# Nanobody substitutions against a thioredoxin family protein

The target is a thioredoxin family protein from Actinomycetota.

Target sequence: MGRFGATQAPRVVLYKAEGCHLCGRAKAQLAELRDELGFELVEIAIDSDPELESRYRELIPVVEIDGERVCTYYVQPEPFRRKLAAAQAAAETTGL

Starting nanobody, numbered sequentially along the chain: QVQLQESGGGLVQAGGSLRLSCAASGSISSRNARTWYRQAPGKQREWVATMAFNGGPIYASSVEGRFTLSRDNAKNTVYLQMNSLKPEDTAVYYCNLVSGGLMYWGQGTQVTVSS

This is the structural model for those sequences.
């Protein structure tokens, strides 16, 4: 029996900081990919969170899909699409 | 609401060809990508190919060169042309679309490749 209805799409998180030129470029690329692929994009500024600054300060922009890091500094569209597709494939483990 | 309907599955000998169709209806954008997955018995679902709106189609390495995606926008349908089929391609093939933060799936169509 096939699936009827819908399940939640993977969440993509962009970690960024104020004044980060590369973060702006990554955001623009992710917005285009979101319009195409349909994921939820969440932006998190690290500036006011000491734990996030400690973890990400030297790596931003950082892109994660469902908590797994997929890009740092630059978004590479094809690797991103492949990793998103893998996350989407796995999304039904709990629904079966 | 989005509905997806896969069709075109069947039984074919190794080396043969099949064309799968994924028709979409309901509240969708022509910009939504359409993705094919497959699941063989006892295995995890795996990605096969994505028809992106921009950047063209992309394929898993296991099918590249043998499978080809195409699109008919007037019919809101994506096709998966499967050539040089192998027994390892035997699986239920699912079509997927993501819109508004939700993943929509079709019912699946069985492809069986006999040696």
């Amino acid at each position: 029996m096939g699936r009827f209805g819908a399940t939640q799409a993977p969440r993509v998180v962009l970690y960024k900081a104020e004044g980060c030129h590369l973060c702006g470029r990554a955001k623009a690329q992710l917005a285009e990919l979101r319009d195409e692929l349909g994921f939820e994009l969440v932006e998190i500024a690290i500036d006011s969170d000491p734990e996030l600054e400690s973890r990400y300060r030297e790596l931003i922009p950082v892109v994660e899909i469902d908590g797994e890091r997929v890009c740092t500094y630059y978004v590479q569209p094809e690797p991103f699409r492949r990793k998103l597709a893998a996350a989407q494939a796995a999304a039904e483990t709990t629904g079966l | 609401q989005v509905q997806l309907q896969e069709s075109g599955g069947g039984l074919v000998q190794a080396g043969g060809s099949l064309r799968l169709s994924c028709a979409a209806s309901g509240s969708i954008s022509s910009r939504n990508a359409r993705t094919w997955y497959r699941q063989a018995p006892g295995k995890q679902r795996e990605w096969v190919a994505t028809m992106a709106f921009n950047g063209g189609p992309i394929y898993a390495s296991s099918v590249e060169g043998r499978f080809t995606l195409s699109r008919d926008n007037a019919k809101n349908t994506v096709y998966l042309q499967m050539n040089s089929l192998k027994p390892e391609d035997t699986a239920v093939y699912y079509c997927n679309l993501v819109s508004g933060g939700l993943m929509y799936w079709g019912q699946g169509t069985q492809v069986t490749v006999s040696s």

All structures and changes in binding here are predictions, not measurements.

## I58Y and V98K

Problem: Do I58Y and V98K together leave predicted binding better or worse than in the starting design?

Solution: Worse. Originally, I58 in CDR2 rests against target R81, and V98 in CDR3 against target G38. Both substitutions add length and polarity, but the variant has no reliable pose, and neither can be blamed alone. The starting sequence remains the working design.

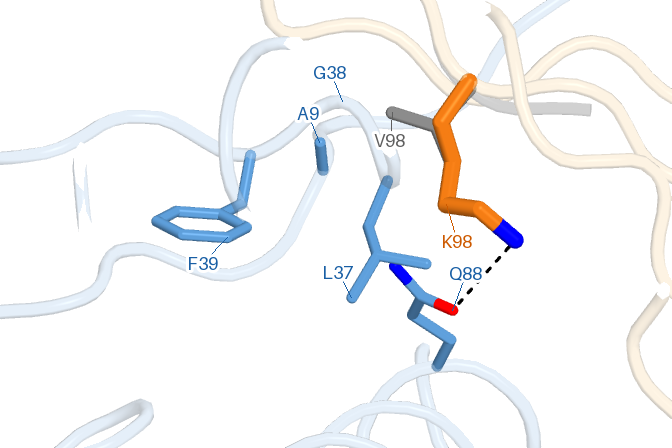
V98K near target A9, G38 and Q88, with the old side chain gray, the new one orange and target residues blue. In every panel, a dashed line is a polar contact in that particular model; a bond that most other predictions lack is treated as absent in the text.

## A33V and M103S

Problem: The budget covers only variants predicted to improve binding. Does A33V with M103S qualify?

Solution: It doesn't; predicted binding goes down. A33 in CDR1 and M103 in CDR3 form backbone hydrogen bonds with target E36 and T7, respectively, and M103 also lies against target A9, P10, Q88 and A91. Valine adds branching and serine removes nonpolar surface, but an uncertain pose leaves the cause open.

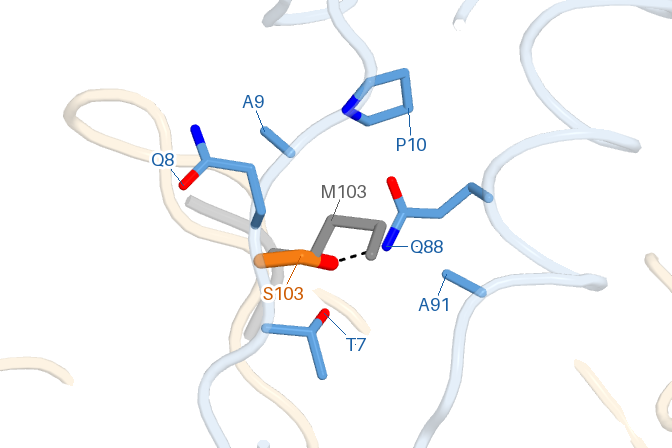
M103S beside target T7, A9, P10 and Q88.

## R31N

Problem: Determine whether R31N retains, exceeds or falls short of the working design's predicted binding.

Solution: It falls short. R31 in CDR1 only grazes target D35 and E36. Neutral asparagine may forfeit a longer-range attraction to these acids, although the variant cannot be placed with confidence.

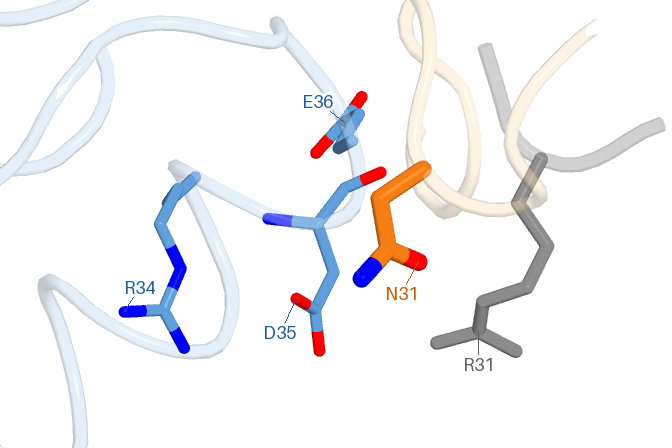
R31N near target D35 and E36, with the variant laid onto the earlier design's pose.

## G101I

Problem: Is G101I predicted to reduce binding?

Solution: No, predicted binding holds. G101 in CDR3 makes a backbone hydrogen bond with target A9. Isoleucine could keep such a bond in principle, but its placement is too uncertain to tell. Glycine stays.

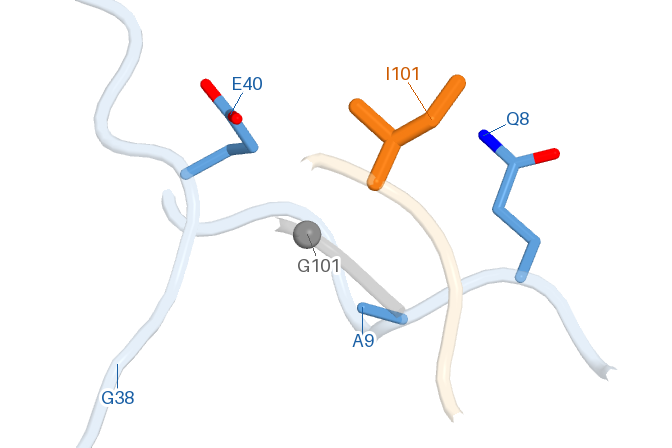
G101I near target Q8, A9, G38 and E40.

## F53R

Problem: Tell me whether F53R leaves modelled binding better or worse than in the working design.

Solution: Neither; it looks about equal. F53 in CDR2 brushes target E36, whereas arginine settles against it and forms a backbone-to-backbone hydrogen bond. Binder W105 also gains a hydrogen bond to target T7. These additions bring no clear benefit, and the variant is set aside.

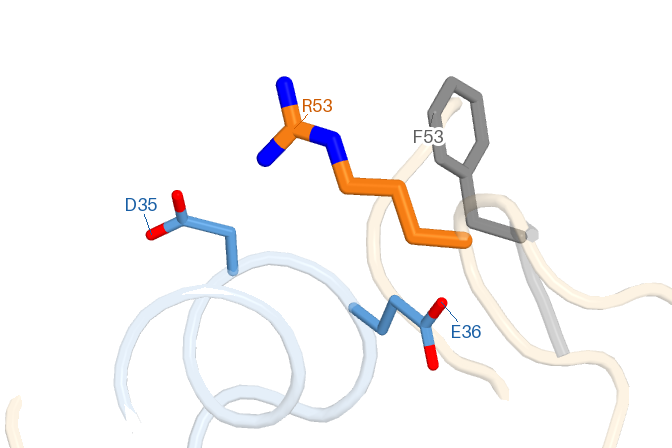
F53R beside target D35 and E36.

## I58T

Problem: Only predicted improvements earn a place. Does I58T qualify?

Solution: It doesn't; computed binding drops. Threonine keeps isoleucine's branching but is smaller and more polar, so it plausibly covers the hydrocarbon stem of target R81 less well. No dependable pose confirms this.

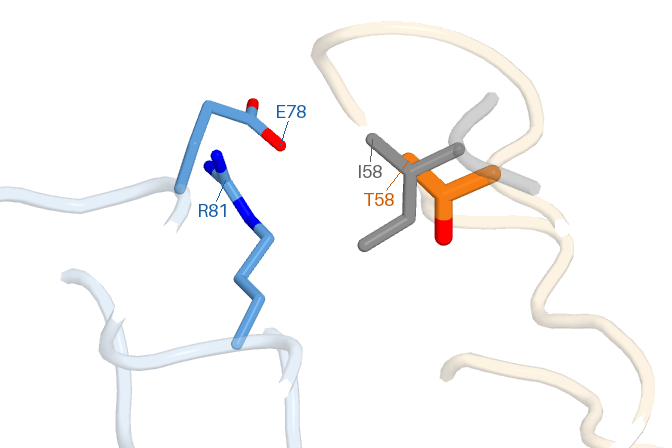
I58T near target E78 and R81.

## M103H and Y104N

Problem: Does M103H with Y104N retain, exceed or fall short of the working design's expected binding?

Solution: It falls short. In CDR3, M103 covers the patch around target A9 and Q88, while Y104 leans on target A6. More polar replacements may suit these surfaces poorly, but the pose is unresolved and their effects cannot be separated.

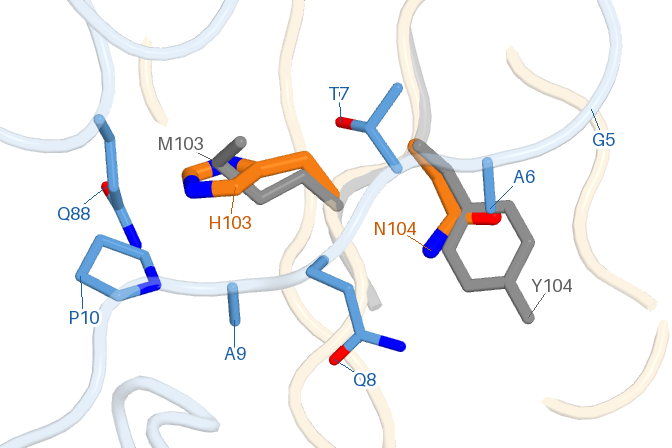
M103H and Y104N near target A6, T7, A9 and Q88, with the variant laid onto the earlier design's pose.

## R31Q

Problem: Does R31Q reduce predicted binding?

Solution: Yes, it does. Glutamine reaches farther than asparagine but is equally uncharged. Although this pose is also uncertain, the two losses suggest that the binder benefits from a positive charge near target D35 and E36.

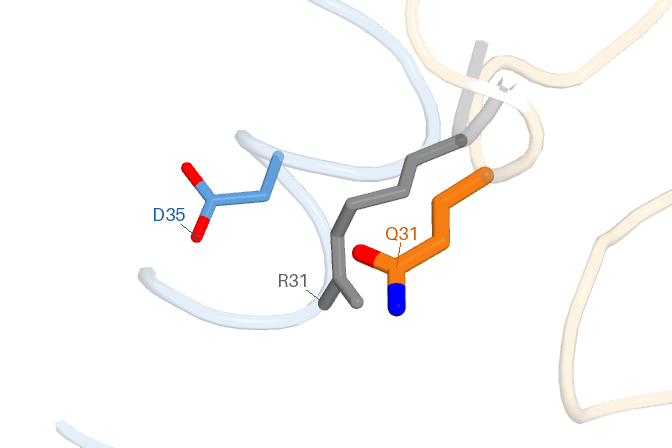
R31Q near target D35.

## L102I

Problem: Is predicted binding better or worse with L102I?

Solution: Better. L102 in CDR3 presses against target A6, while isoleucine only skims target A6 through A9. The new contacts appear next door, where binder G100 and G101 both form backbone hydrogen bonds with target G38. Branching closer to the backbone may favor a loop shape that permits these bonds. L102I enters the working design.

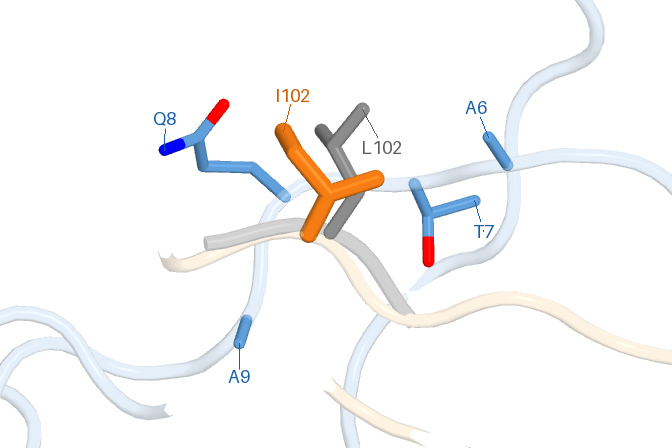
L102I alongside target A6, T7, Q8 and A9.

## G101L

Problem: There is budget only for predicted gains in binding. Does G101L make the cut?

Solution: It doesn't; predicted binding declines. Leucine keeps the backbone bond to target A9 and adds contact with target E40, but binder positions 100 and 101 both lose their bonds to target G38. Glycine's flexibility probably supports those bonds. The earlier G101I variant came before they formed, which may explain why it cost nothing.

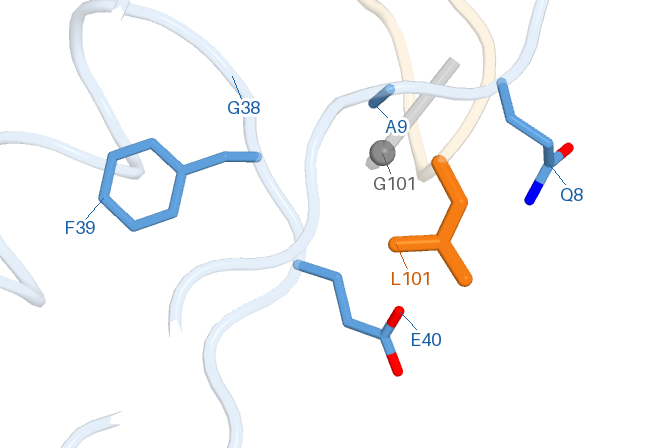
G101L near target A9, G38 and E40.

## A52G

Problem: Determine whether A52G matches, exceeds or falls below the working design's computed binding.

Solution: It exceeds it. A52 in CDR2 lightly touches target E36 and R81, and glycine keeps only the faint E36 contact. The contacts do not explain the gain, though removing a methyl group might let the loop relax. A52G is carried forward.

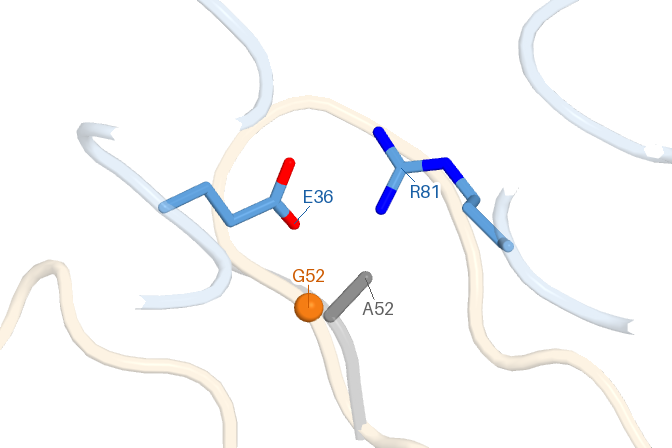
A52G near target E36 and R81.

## I58L and Y59A

Problem: Are I58L and Y59A together expected to reduce binding?

Solution: No, expected binding holds. Leucine preserves nonpolar contact with target R81 and also reaches target E78. Alanine at CDR2 position 59 keeps the backbone hydrogen bond to target R82, which needs no aromatic ring, and binder N54 gains a backbone bond to target E36. With no clear improvement, neither substitution is kept.

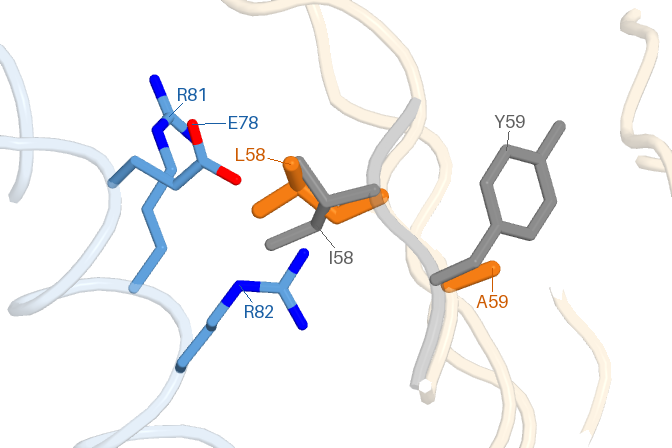
I58L and Y59A beside target E78, R81 and R82.

## F53S and M103A

Problem: Tell me whether F53S with M103A makes predicted binding better or worse.

Solution: Better. Serine gives up the ring's contact with target E36 but keeps the backbone hydrogen bond that F53 now makes to it. Alanine retains the bond to target T7 and the contact with A9, but no longer reaches Q88. Binder Y37 also loses its hydrogen bond to target Q88.

Meanwhile, binder A33, I58 and V98 gain contact with target E36, E78 and A9, respectively. Smaller side chains may let the surfaces settle closer, though neither substitution can claim the credit alone. Both join the working design.

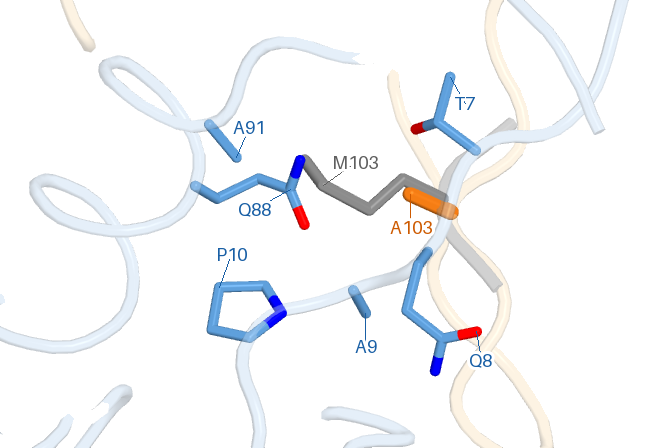
M103A beside target T7, A9 and Q88.

## Y59I and V98I

Problem: Only variants with improved predicted binding can be funded. Does Y59I with V98I qualify?

Solution: It doesn't; predicted binding falls. Position 59 loses its backbone bond to target R82, leaving a glancing contact. I98 keeps valine's contacts with target A9 and G38 and extends to Q88, while binder A33 loses its packing against target E36. Either branching at 59 or extra bulk at 98 could be shifting the fit.

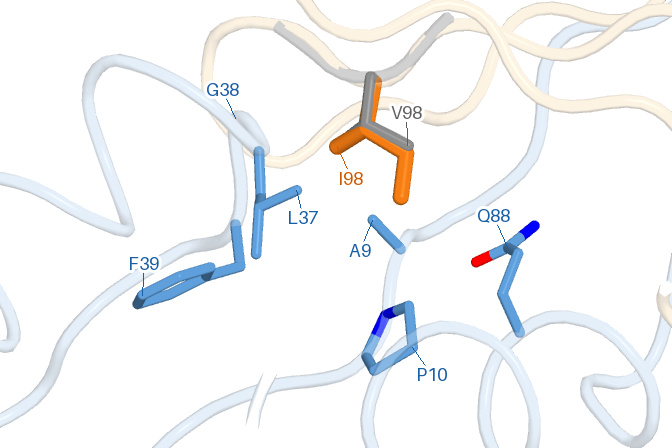
V98I among target A9, G38 and Q88.

## I58N

Problem: Does I58N retain, exceed or fall short of the working design's modelled binding?

Solution: It falls far short. I58 now lies against target E78, R81 and R82, and the asparagine variant has no trustworthy pose. Together with I58T, this suggests that these charged residues are best met by a nonpolar side chain along their hydrocarbon stems.

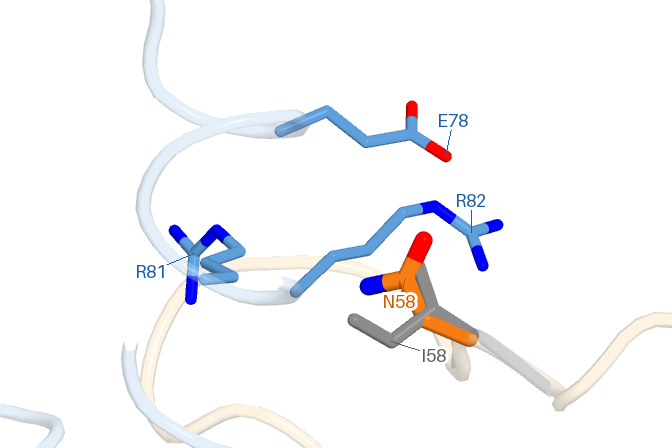
I58N near target E78, R81 and R82, with the variant laid onto the earlier design's pose.

## G52Q and I58E

Problem: Do G52Q and I58E together reduce predicted binding?

Solution: Yes, sharply. Glutamine adds bulk where glycine sits near target E36. Glutamate might pair with target R81 or R82, but it replaces nonpolar packing and brings a negative charge near target E78. Both are plausible costs, and the uncertain pose cannot distinguish them.

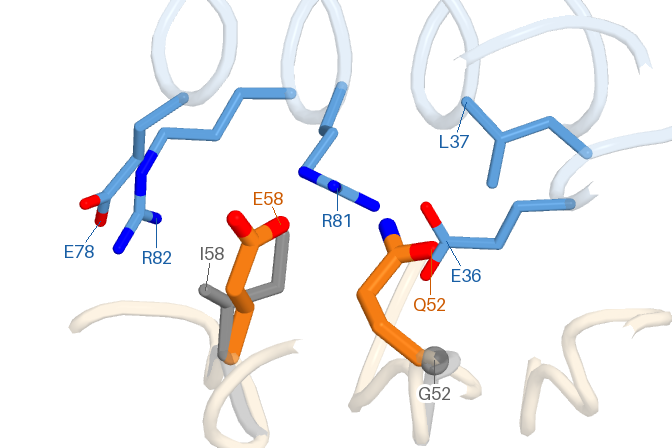
G52Q and I58E near target E36, E78, R81 and R82, with the variant laid onto the earlier design's pose.

## V98L

Problem: Does V98L leave computed binding better or worse than in the working design?

Solution: Much worse. Leucine contacts target A9 and G38, as valine does, and also reaches Q88, but binder A103 loses contact with target A9. The longer side chain probably acts as a wedge, consistent with the losses in the variants carrying K98 or I98.

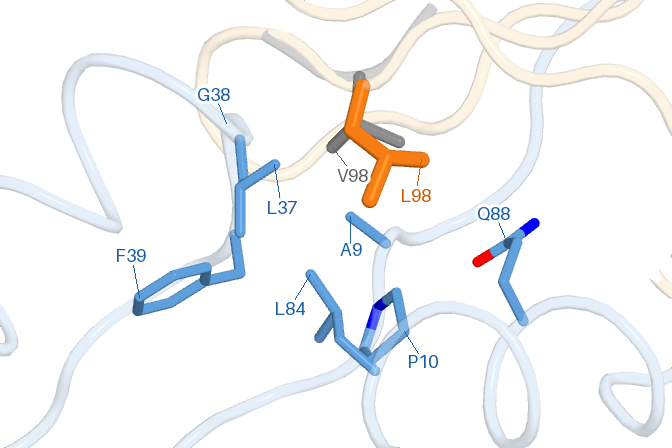
V98L among target A9, G38 and Q88.

## S99Q and A103L

Problem: The budget is reserved for predicted improvements. Does S99Q with A103L qualify?

Solution: It doesn't; predicted binding drops steeply. S99 in CDR3 grazes target G38, while glutamine finds no lasting contact. L103 keeps alanine's contacts with target T7 and A9 and adds Q88 and E92, and binder Y37 regains its bond to target Q88.

However, binder G100 loses its bond to target G38, and binder W105 loses both its bond to target T7 and its contact with Q88. The added bulk may displace CDR3, though neither substitution is tested alone.

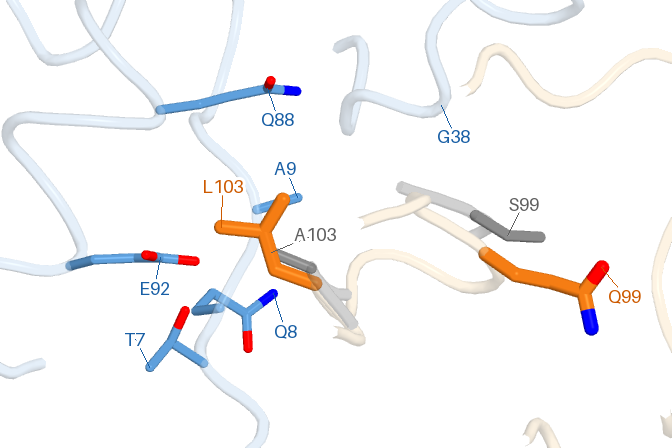
S99Q and A103L near target T7, A9, G38, Q88 and E92.

## What the predictions favor

The best design carries A52G, F53S, L102I and M103A. Its predicted binding is far better than the starting design's, with moderate confidence in the modelled interface.

Final sequence: QVQLQESGGGLVQAGGSLRLSCAASGSISSRNARTWYRQAPGKQREWVATMGSNGGPIYASSVEGRFTLSRDNAKNTVYLQMNSLKPEDTAVYYCNLVSGGIAYWGQGTQVTVSS

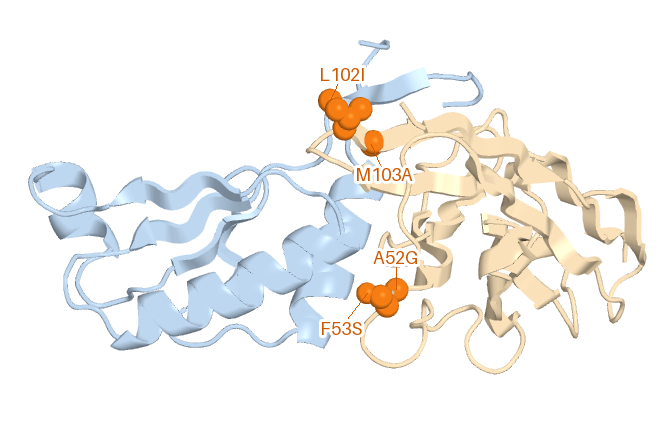
The whole final complex, with the target pale blue, the binder pale orange and side chains that differ from the start as orange spheres.

Backbone hydrogen bonds carry much of this interface. Binder G100, G101, A103 and W105 bond with target G5, T7, A9 and G38 between them, while binder A33, S53 and N54 converge on target E36 and binder Y59 meets target R82. Framework residues Y37, R45 and W47 engage the target stretch from R82 to A91.

The predictions favor side chains that leave room for this network: glycine at binder positions 52 and 101, valine at 98, isoleucine at 102, and serine at 53 paired with alanine at 103. They also favor arginine at 31 near the target's acids, and isoleucine, or possibly leucine, at 58 against target E78, R81 and R82. They disfavor polar residues at 58, loss of the charge at 31, and extra CDR3 bulk that gains side-chain contact at the expense of the existing fit.